# Antibody Fv variants against a RelE/ParE family toxin

The target is a type II toxin-antitoxin system RelE/ParE family toxin from Collinsella.

Target sequence: MAYNVKILPTAEQEVDDIVDYLLGHGIFTARHFPDKYRSQLQLLQSGVVDYGLSKLPELAVLGYHACLVNSYVMLYYYDNEDVVIAHVFHQSQDYAALVISRNRFELLDDD

Starting Fv, with each chain numbered sequentially: VH: EVQLVESGGGLIQPGGSLRLSCVVSGFDVDYIFLSWIRQAPGKGLEWVSVIYLAGDTYYADSVKGRFTISRDSSQNTLYLQMNSLRAEDTAVYYCARGPSKLYAWGQGTLVTVSS VL: DIQMTQSPSPLSASVGDRVTITCQASQDISNKLNWYQQKPGKAPKLLIHDASTLQAGVPSRFSGSGSGTDFTFTISSLQPEDIATYYCQQYVGYPLTFGGGTKVEIK

Modelled complex:
């Protein structure tokens, strides 16, 4: 095992919001995202794949890597032996702005 | 739509064990976030445990080390294994969809821990 | 742990009245607050999330507001079917914590 996958609370809430949204759009759609999400987590854990830094300069300078999960962008970074999943947004969102806004609440995480 | 039905509650003596089940229908149990919430008779709501979509689990301090949340995709069922039960564990136990926003709830199953 | 304090409890009002329930957090929780309705003998039902966002299918007479530590839940015109206990809940961190509940009764 090359990395430990860690998923931040903000990313978990964003994934839950996506699943809840997709449940309203049919069973096939609602399954496809979790299947792809798990597959990407396994690839990152294995260390076989590194999708590189985000194409958005404001995220790249913060060290965020980016990959796709269907039509969603998964933002992650490396911390020693960990790959840390920080955010999951729809690719059409202004997610650079959302990252700055939501990262302030990771500093309040008691867990 | 996702529906949740709890079962397995009953009367048990202190120190005993009980496993609660929550049958999930309308979607796959390991594709969603699921929580256990309890409510002592005539009292408010208390968070017990959560299992995340990716498999991570978290517990309230009052149950940590005694309760185990798990799921079985072949039966599409969420479980709460409760060991070393105490009188203060007496409650209606609900399963709910979501880790933070509890979108859908079962109707609950009563656990009574009494000598 | 984050303590959630609700008031009033209980609350009696007449059909058509404006009902206001407050919820106070022991620390800043931003807008990470949900409201649930629990009718007698039933499971809770999520009405409002993120302080002010109504769940689909929730009647527009229900509303929420607030940020930080002070939050308000409002029923603009109380209906007989709104008899229930209402709970606030924070989700900034674990453990998730609920207010003590506000039982709303028709007088």
């Amino acid at each position: 095992m090359a990395y430990n996958v860690k998923i931040l609370p903000t990313a978990e809430q964003e994934v839950d919001d996506i699943v809840d949204y997709l449940l309203g759009h049919g069973i096939f759609t609602a399954r496809h995202f979790p299947d792809k999400y798990r597959s990407q987590l396994q690839l990152l854990q294995s260390g076989v794949v590194d999708y590189g830094l985000s194409k958005l300069p404001e995220l790249a300078v913060l060290g965020y890597h980016a990959c796709l999960v269907n039509s969603y962008v998964m933002l992650y970074y490396y911390d020693n032996e960990d790959v840390v999943i920080a955010h999951v947004f729809h690719q059409s969102q202004d997610y650079a702005a959302l990252v700055i806004s939501r990262n302030r609440f990771e500093l309040l995480d008691d867990d | 739509e996702v529906q949740l039905v709890e079962s397995g509650g009953g009367l048990i003596q202190p120190g005993g064990s009980l496993r609660l089940s929550c049958v999930v229908s309308g979607f796959d149990v390991d594709y969603i976030f699921l929580s256990w919430i309890r409510q002592a008779p005539g009292k408010g709501l208390e968070w017990v445990s959560v299992i995340y979509l990716a498999g991570d689990t978290y517990y309230a301090d009052s149950v940590k080390g005694r309760f185990t949340i798990s799921r079985d995709s072949s039966q599409n069922t969420l479980y709460l294994q409760m060991n070393s039960l105490r009188a203060e564990d007496t409650a209606v136990y609900y399963c709910a969809r979501g880790p933070s926003k509890l979108y859908a709830w079962g109707q609950g199953t009563l656990v009574t821990v009494s000598s | 742990d984050i303590q959630m304090t609700q008031s009033p409890s209980p609350l009696s009002a007449s059909v058509g009245d404006r009902v206001t329930i407050t919820c106070q957090a022991s620390q800043d929780i931003s807008n990470k607050l949900n409201w649930y309705q629990q009718k007698p003998g039933k499971a809770p039902k999520l009405l409002i999330h993120d302080a002010s966002t109504l769940q689909a299918g929730v009647p527009s007479r229900f509303s929420g507001s607030g940020s930080g530590t002070d939050f308000t839940f409002t029923i603009s015109s109380l209906q007989p079917e709104d008899i229930a206990t209402y709970y606030c809940q924070q989700y900034v961190g674990y453990p998730l914590t609920f207010g003590g509940g506000t039982k709303v009764e028709i007088k």

All structures and effects on binding here are computed estimates, and none has been measured.

## CDR-H1 and the other heavy loops

The predicted effect of heavy Tyr31Asp on binding is strongly unfavorable, compared with the starting design, which is the first incumbent. The tyrosine lies against target Arg31, Pro34, Asp35 and Arg38 and hydrogen-bonds to Asp35. The variant cannot be placed reliably, so its contacts are unknown, but a carboxylate beside target Asp35 is a plausible source of repulsion.

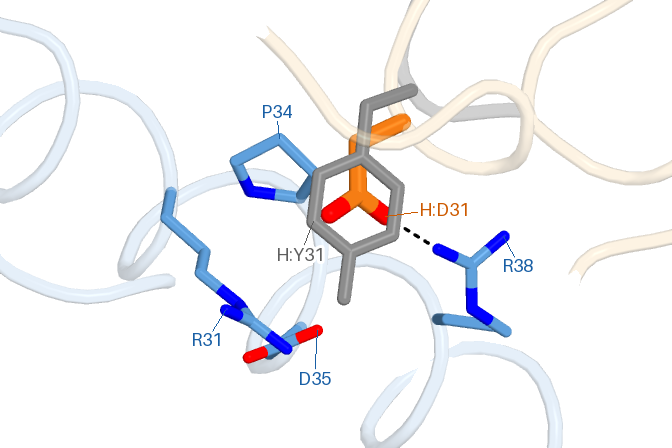
Heavy Tyr31Asp with target Arg31, Pro34, Asp35 and Arg38, showing the old side chain in gray, the new one in orange and the target in blue. Dashes in these pictures mark polar contacts in a single prediction; the text goes by what most predictions agree on, which may be fewer bonds.

Predicted engagement of the target by the heavy Ala54His/Arg97Tyr variant wanes sharply. Heavy Ala54 only grazes target Ile7 and Leu41, while heavy Arg97 forms a salt bridge with target Asp20 and leans on Leu23. Again no dependable binding mode emerges. Tyrosine cannot replace that charge pair, though the bulkier histidine could also be responsible.

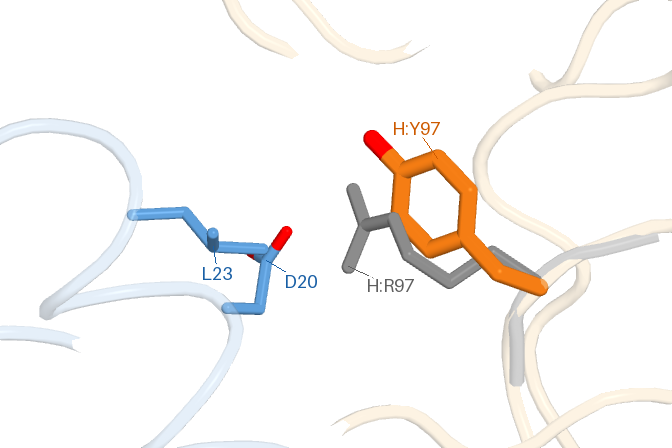
Heavy Arg97Tyr, overlaid on the earlier design's pose, with target Asp20 and Leu23.

Computed affinity following heavy Gly26Ser/Asp30Gly decreases greatly relative to the incumbent. Heavy Gly26 just brushes target Ile27, and heavy Asp30 has a backbone hydrogen bond with target Arg38. The variant's placement is too uncertain to read. Removing one glycine and adding another may change the shape CDR-H1 prefers.

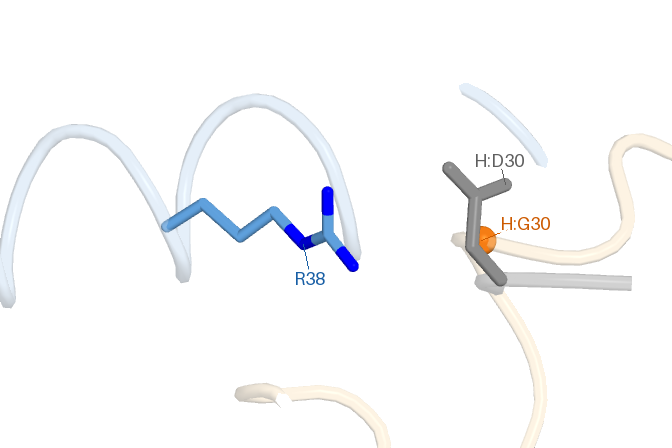
Heavy Asp30Gly with target Arg38.

## CDR-L1 and the acidic patch facing CDR-H3

The modelled interface after light Asp28Asn is plausibly as stable as before. The aspartate has only a glancing contact with target Leu108, and the asparagine an equally faint one with Asp109. Charge seems to matter little at this peripheral position.

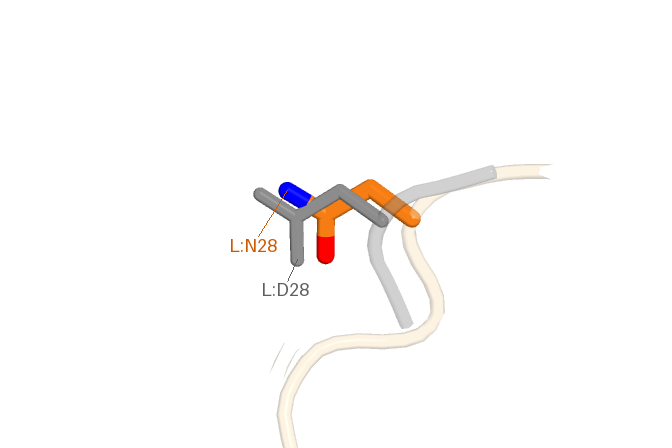
Light Asp28Asn, with no target residue near enough to be drawn.

With light Asp28Leu in place, predicted binding is about the same as for the incumbent. Leucine trades the faint touch on target Leu108 for a firmer contact with Asp109. A hydrocarbon side chain probably gains little from resting against an acid on the target's tail.

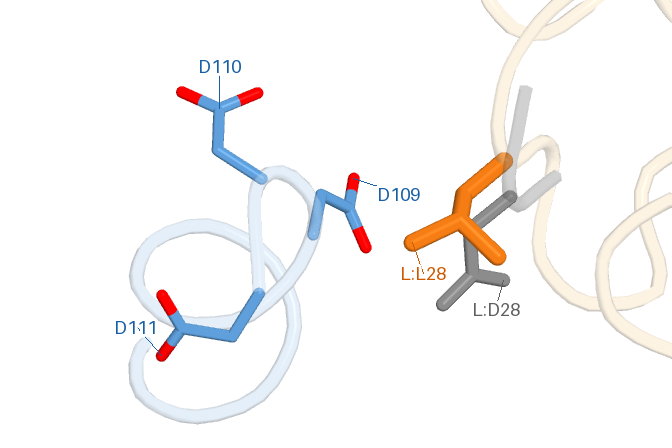
Light Asp28Leu with target Asp109, Asp110 and Asp111.

For heavy Tyr103Arg/light Lys32Tyr, the prediction is strongly favorable, and this variant becomes the incumbent. Heavy Tyr103 hydrogen-bonds to target Asp16 and Asp17 and lies against Asp20. Arginine forms salt bridges with all of these, a natural match for clustered acids. Light Lys32 has no consistent partner, whereas the tyrosine meets target Thr10, Arg102 and Phe105.

The Fv also settles differently, bringing light Val92 onto target Phe105 and taking heavy Val2 off target Leu23. Both substitutions make chemical sense, and this comparison cannot divide the credit.

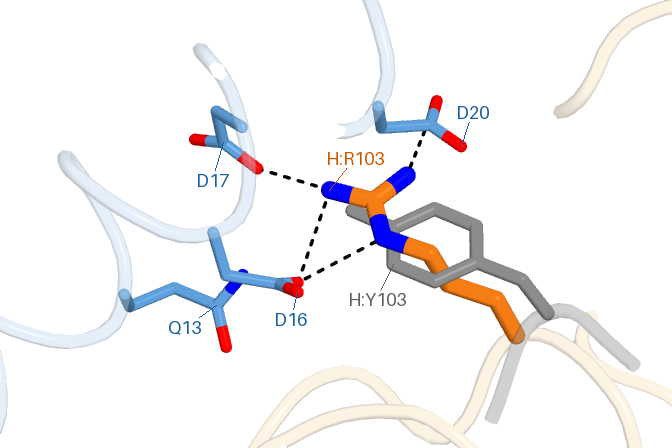
Heavy Tyr103Arg with target Gln13, Asp16, Asp17 and Asp20.

Modelled engagement by the light Ser30Ala variant persists essentially unchanged. The serine now only skims target Ser101, and alanine finds no lasting contact, so the hydroxyl appears dispensable.

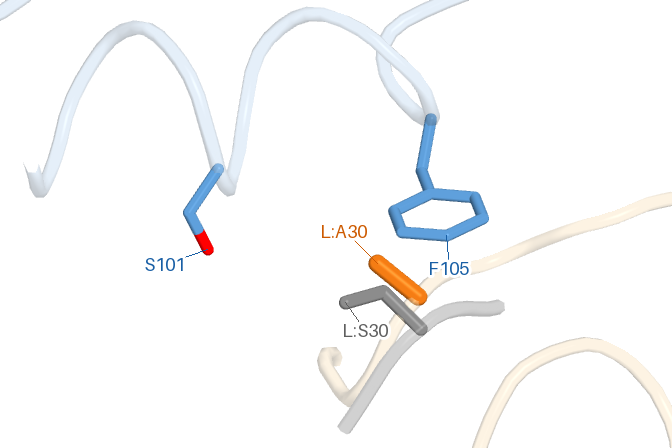
Light Ser30Ala with target Ser101 and Phe105.

## The heavy loops and CDR-L3

Predicted affinity following heavy Tyr31Leu/Tyr52Asn is maintained. Leucine still touches target Arg31 but gives up Pro34 and Asp35, including the hydrogen bond. Heavy Asn52 keeps the tyrosine's contact with target Glu12 and adds a hydrogen bond to it, while losing Leu108.

Heavy Phe27 lets go of target Ile27, Ala30 and Arg31. In exchange, heavy Asp30 pairs with target Arg31, and heavy Ser100 and light Leu96 reach target Pro9. Gains and losses may cancel, and neither tyrosine looks indispensable.

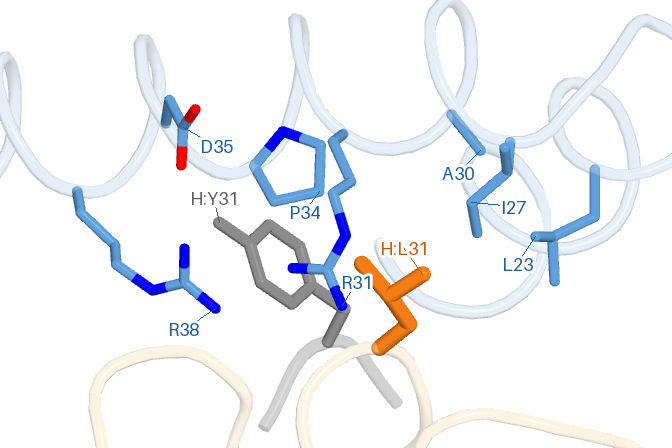
Heavy Tyr31Leu with target residues including Arg31, Pro34, Asp35 and Arg38.

The computed interface after heavy Gly98His/light Tyr94Ile is plausibly far less stable. Where glycine scarcely reaches target Asp16, histidine presses against it and forms a hydrogen bond. Light Ile94 loses the tyrosine's contact with target Leu108 and only grazes Asp109.

The Fv repositions, and although light Ser30 gains target Phe105, heavy Phe33, Pro99 and Lys101 lose their contacts with target Glu12, Asp16 and Gln13, respectively. The histidine may wedge the surfaces apart, but the light-chain change could contribute too.

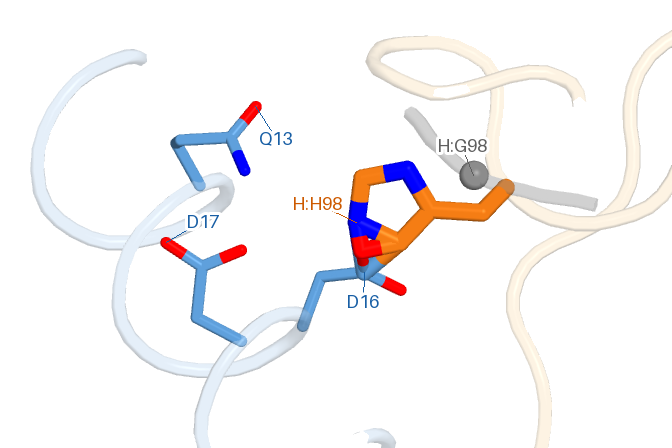
Heavy Gly98His with target Gln13, Asp16 and Asp17.

With heavy Tyr31Asp/Arg103Thr in place, predicted binding is much weaker than for the incumbent. This time heavy Asp31 can be placed: it forms salt bridges with target Arg31 and Arg38, but sits near Asp35, to which the tyrosine was hydrogen-bonded. Threonine loses all of the arginine's contacts with target Asp16, Asp17 and Asp20, and heavy Phe27 comes away from target Ile27, Ala30 and Arg31.

New contacts, including a salt bridge from heavy Arg97 to target Asp16, do not compensate. Heavy Tyr31Asp already fared badly alone, so the cost of the threonine remains uncertain.

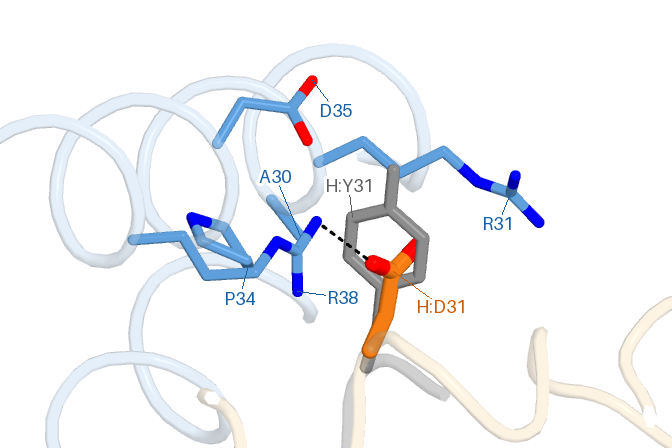
Heavy Tyr31Asp with target Ala30, Arg31, Pro34, Asp35 and Arg38.

## The base of CDR-H3 and the tip of CDR-H2

Heavy Arg97Asn comes out unfavorable in the prediction. The arginine's salt bridge with target Asp20 gives way to a marginal contact with Asp16. This single substitution suggests that the long, positive side chain is valuable here, since asparagine has neither its reach nor its charge.

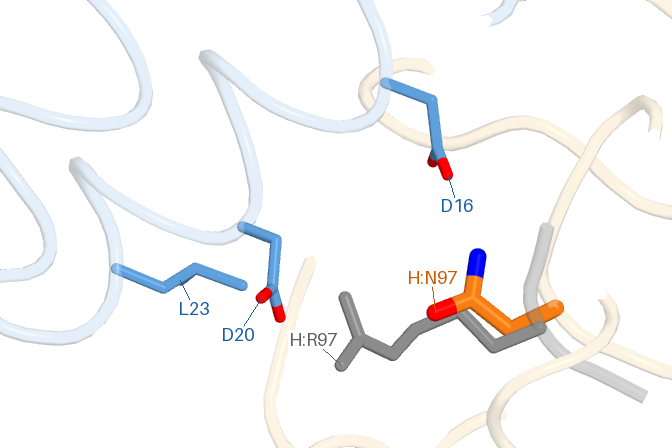
Heavy Arg97Asn with target Asp16, Asp20 and Leu23.

Predicted engagement by the heavy Arg103His variant holds about steady. Histidine retains only a hydrogen bond to target Asp16 in place of the salt bridges to Asp16, Asp17 and Asp20. The contacts do not explain why this costs so little, and the result cautions against crediting the earlier gain to those bridges alone. Arginine stays in the incumbent.

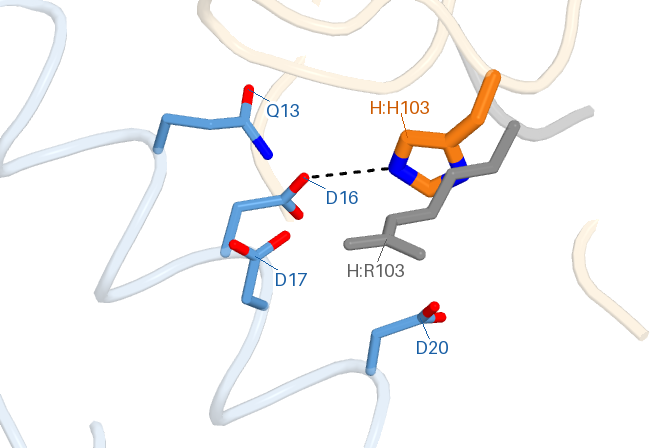
Heavy Arg103His with target Gln13, Asp16, Asp17 and Asp20.

Modelled affinity following heavy Leu53Tyr/Arg97Lys decreases steeply. Like the leucine, heavy Tyr53 contacts target Pro34, Tyr37 and Arg38. It adds Val15 and a hydrogen bond to the Pro34 backbone, but lacks the leucine's backbone hydrogen bond with Arg38. Heavy Lys97 keeps the salt bridge to target Asp20 and adds Asp16.

The light chain gains contacts too, but heavy Phe27 loses target Arg31, heavy Asp30 loses its bond to target Arg38, and heavy Arg103 lies less closely against target Asp20. The larger ring may displace CDR-H1, although the lysine cannot be ruled out.

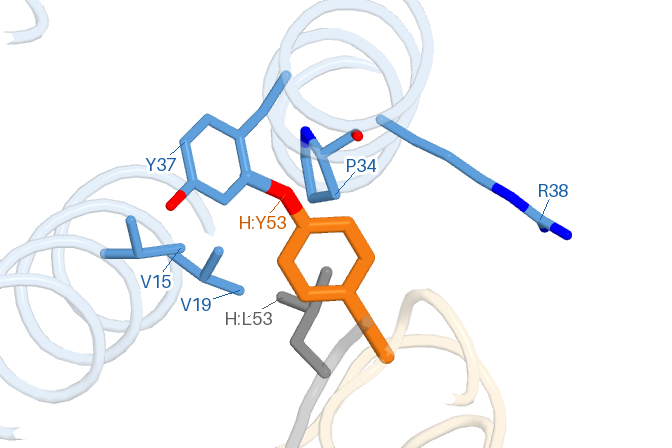
Heavy Leu53Tyr with target Val15, Val19, Pro34, Tyr37 and Arg38.

## CDR-H1, CDR-H2 and the edges of the site

The predicted interface after heavy Phe33Glu is plausibly more stable, and the variant takes over as incumbent. Phenylalanine rests against target Glu12, Val15 and Asp16. Glutamate gives up that packing and sits near the negative charges of Glu12 and Asp16, which would ordinarily be a liability.

Heavy Leu53 does gain contact with target Val15, so removing the ring may let the leucine fit better. That is only an inference, and the contacts do not account well for the improvement.

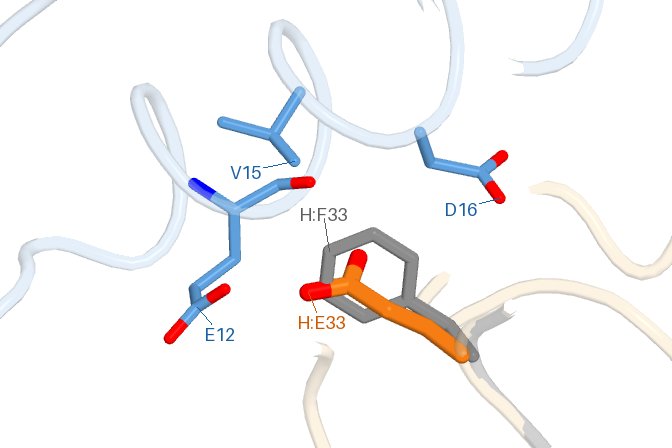
Heavy Phe33Glu with target Glu12, Val15 and Asp16.

With heavy Tyr52Ser/light Ser30Leu in place, computed binding is weaker than for the incumbent. Heavy Ser52 hardly reaches target Glu12, which the tyrosine lay against, and light position 30 swaps target Phe105 for Arg104. The Fv moves, with heavy Tyr31 leaving target Arg38 while CDR-H3 adds contacts to target Glu12, Gln13 and Asp20.

Asparagine at heavy 52 and alanine at light 30 were tolerated earlier. Serine may be too short at the former or leucine too bulky at the latter.

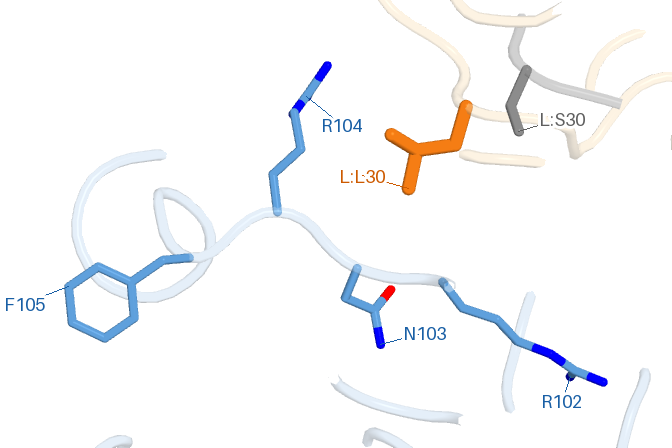
Light Ser30Leu with target Arg102, Asn103, Arg104 and Phe105.

The expected effect of heavy Gly26Val/Phe27Asn is unfavorable. Valine loses the glycine's slight touch on target Ile27. Heavy Phe27 spans target Leu23, Ile27, Ala30 and Arg31, whereas asparagine only brushes Leu23. Heavy Leu53 also leaves target Val15, while new contacts form with target Ile7 and Glu12.

A small polar residue is a poor match for this largely nonpolar patch. Still, an earlier variant lost much of the ring's packing at no net cost, so replacing the glycine may matter as well.

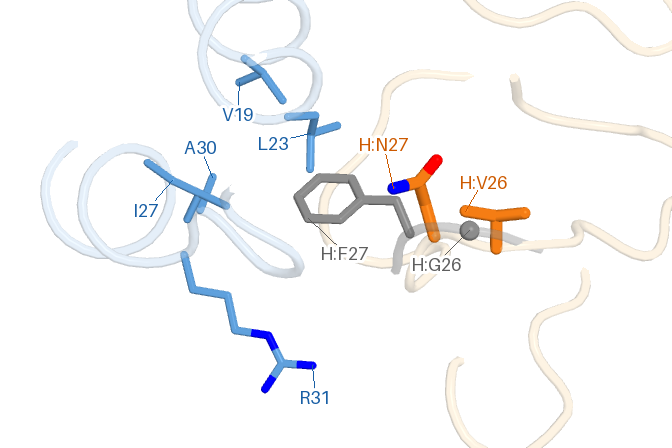
Heavy Gly26Val/Phe27Asn with target Val19, Leu23, Ile27, Ala30 and Arg31.

Predicted engagement by the heavy Tyr31Asn/Tyr58Lys variant intensifies, and both substitutions are kept. Heavy Asn31 gives up target Arg31 and Asp35 but stays against Pro34 and hydrogen-bonds to Arg38. Being neutral, it avoids the repulsion an aspartate would meet there. Heavy Tyr58 has no persistent partner, whereas lysine forms salt bridges with Asp109 and Asp110 on the target's acidic tail.

Around target Gln13, heavy Ser100 and light Tyr91 gain contacts as heavy Pro99 and Lys101 lose theirs. Neither substitution is tested alone, so the gain belongs to the pair.

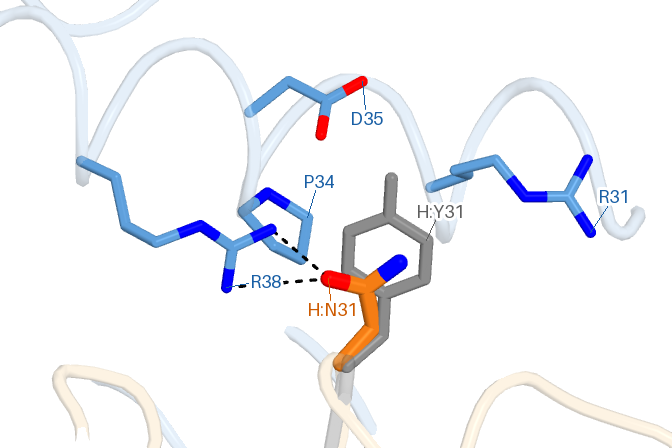
Heavy Tyr31Asn with target Arg31, Pro34, Asp35 and Arg38.

## The whole interface

The best design carries heavy Tyr31Asn/Phe33Glu/Tyr58Lys/Tyr103Arg and light Lys32Tyr. Its interface is modelled with confidence, and its predicted binding is far better than that of the start.

Final Fv: VH: EVQLVESGGGLIQPGGSLRLSCVVSGFDVDNIELSWIRQAPGKGLEWVSVIYLAGDTKYADSVKGRFTISRDSSQNTLYLQMNSLRAEDTAVYYCARGPSKLRAWGQGTLVTVSS VL: DIQMTQSPSPLSASVGDRVTITCQASQDISNYLNWYQQKPGKAPKLLIHDASTLQAGVPSRFSGSGSGTDFTFTISSLQPEDIATYYCQQYVGYPLTFGGGTKVEIK

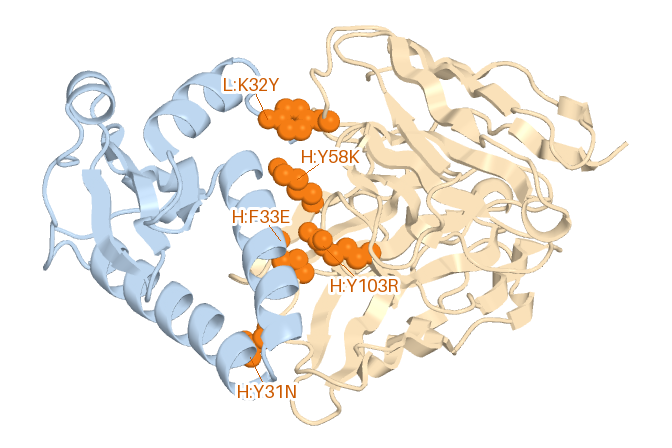
The final complex, with the target in pale blue, the binder in pale orange and the side chains that differ from the start as orange spheres.

The predictions favor positive or hydrogen-bonding side chains facing the target's acids. Heavy Arg97 against target Asp20 has the most direct support. Heavy Lys101 pairs with target Asp17, and arginine or histidine serves at heavy 103. Heavy Lys58 reaches target Asp109 and Asp110, though its benefit is seen only alongside heavy Asn31.

For packing, the predictions favor keeping heavy Phe27 over target Leu23, Ile27 and Ala30, heavy Leu53 against target Val15, Pro34 and Tyr37, and light Tyr32 at target Phe105. Heavy 31 accepts tyrosine, leucine or asparagine, all neutral, in the combinations tried. Heavy 33 does better with glutamate than phenylalanine, for unclear reasons, and light 28 is permissive.

The clearest things to avoid are aspartate at heavy 31 and a short neutral residue at heavy 97. Replacing heavy Gly26 or Gly98, or enlarging heavy Leu53, also looks risky, though each was tried only alongside another substitution. Extra hydrogen bonds and salt bridges are no guarantee of better predicted binding here, especially when neighboring loops lose their hold.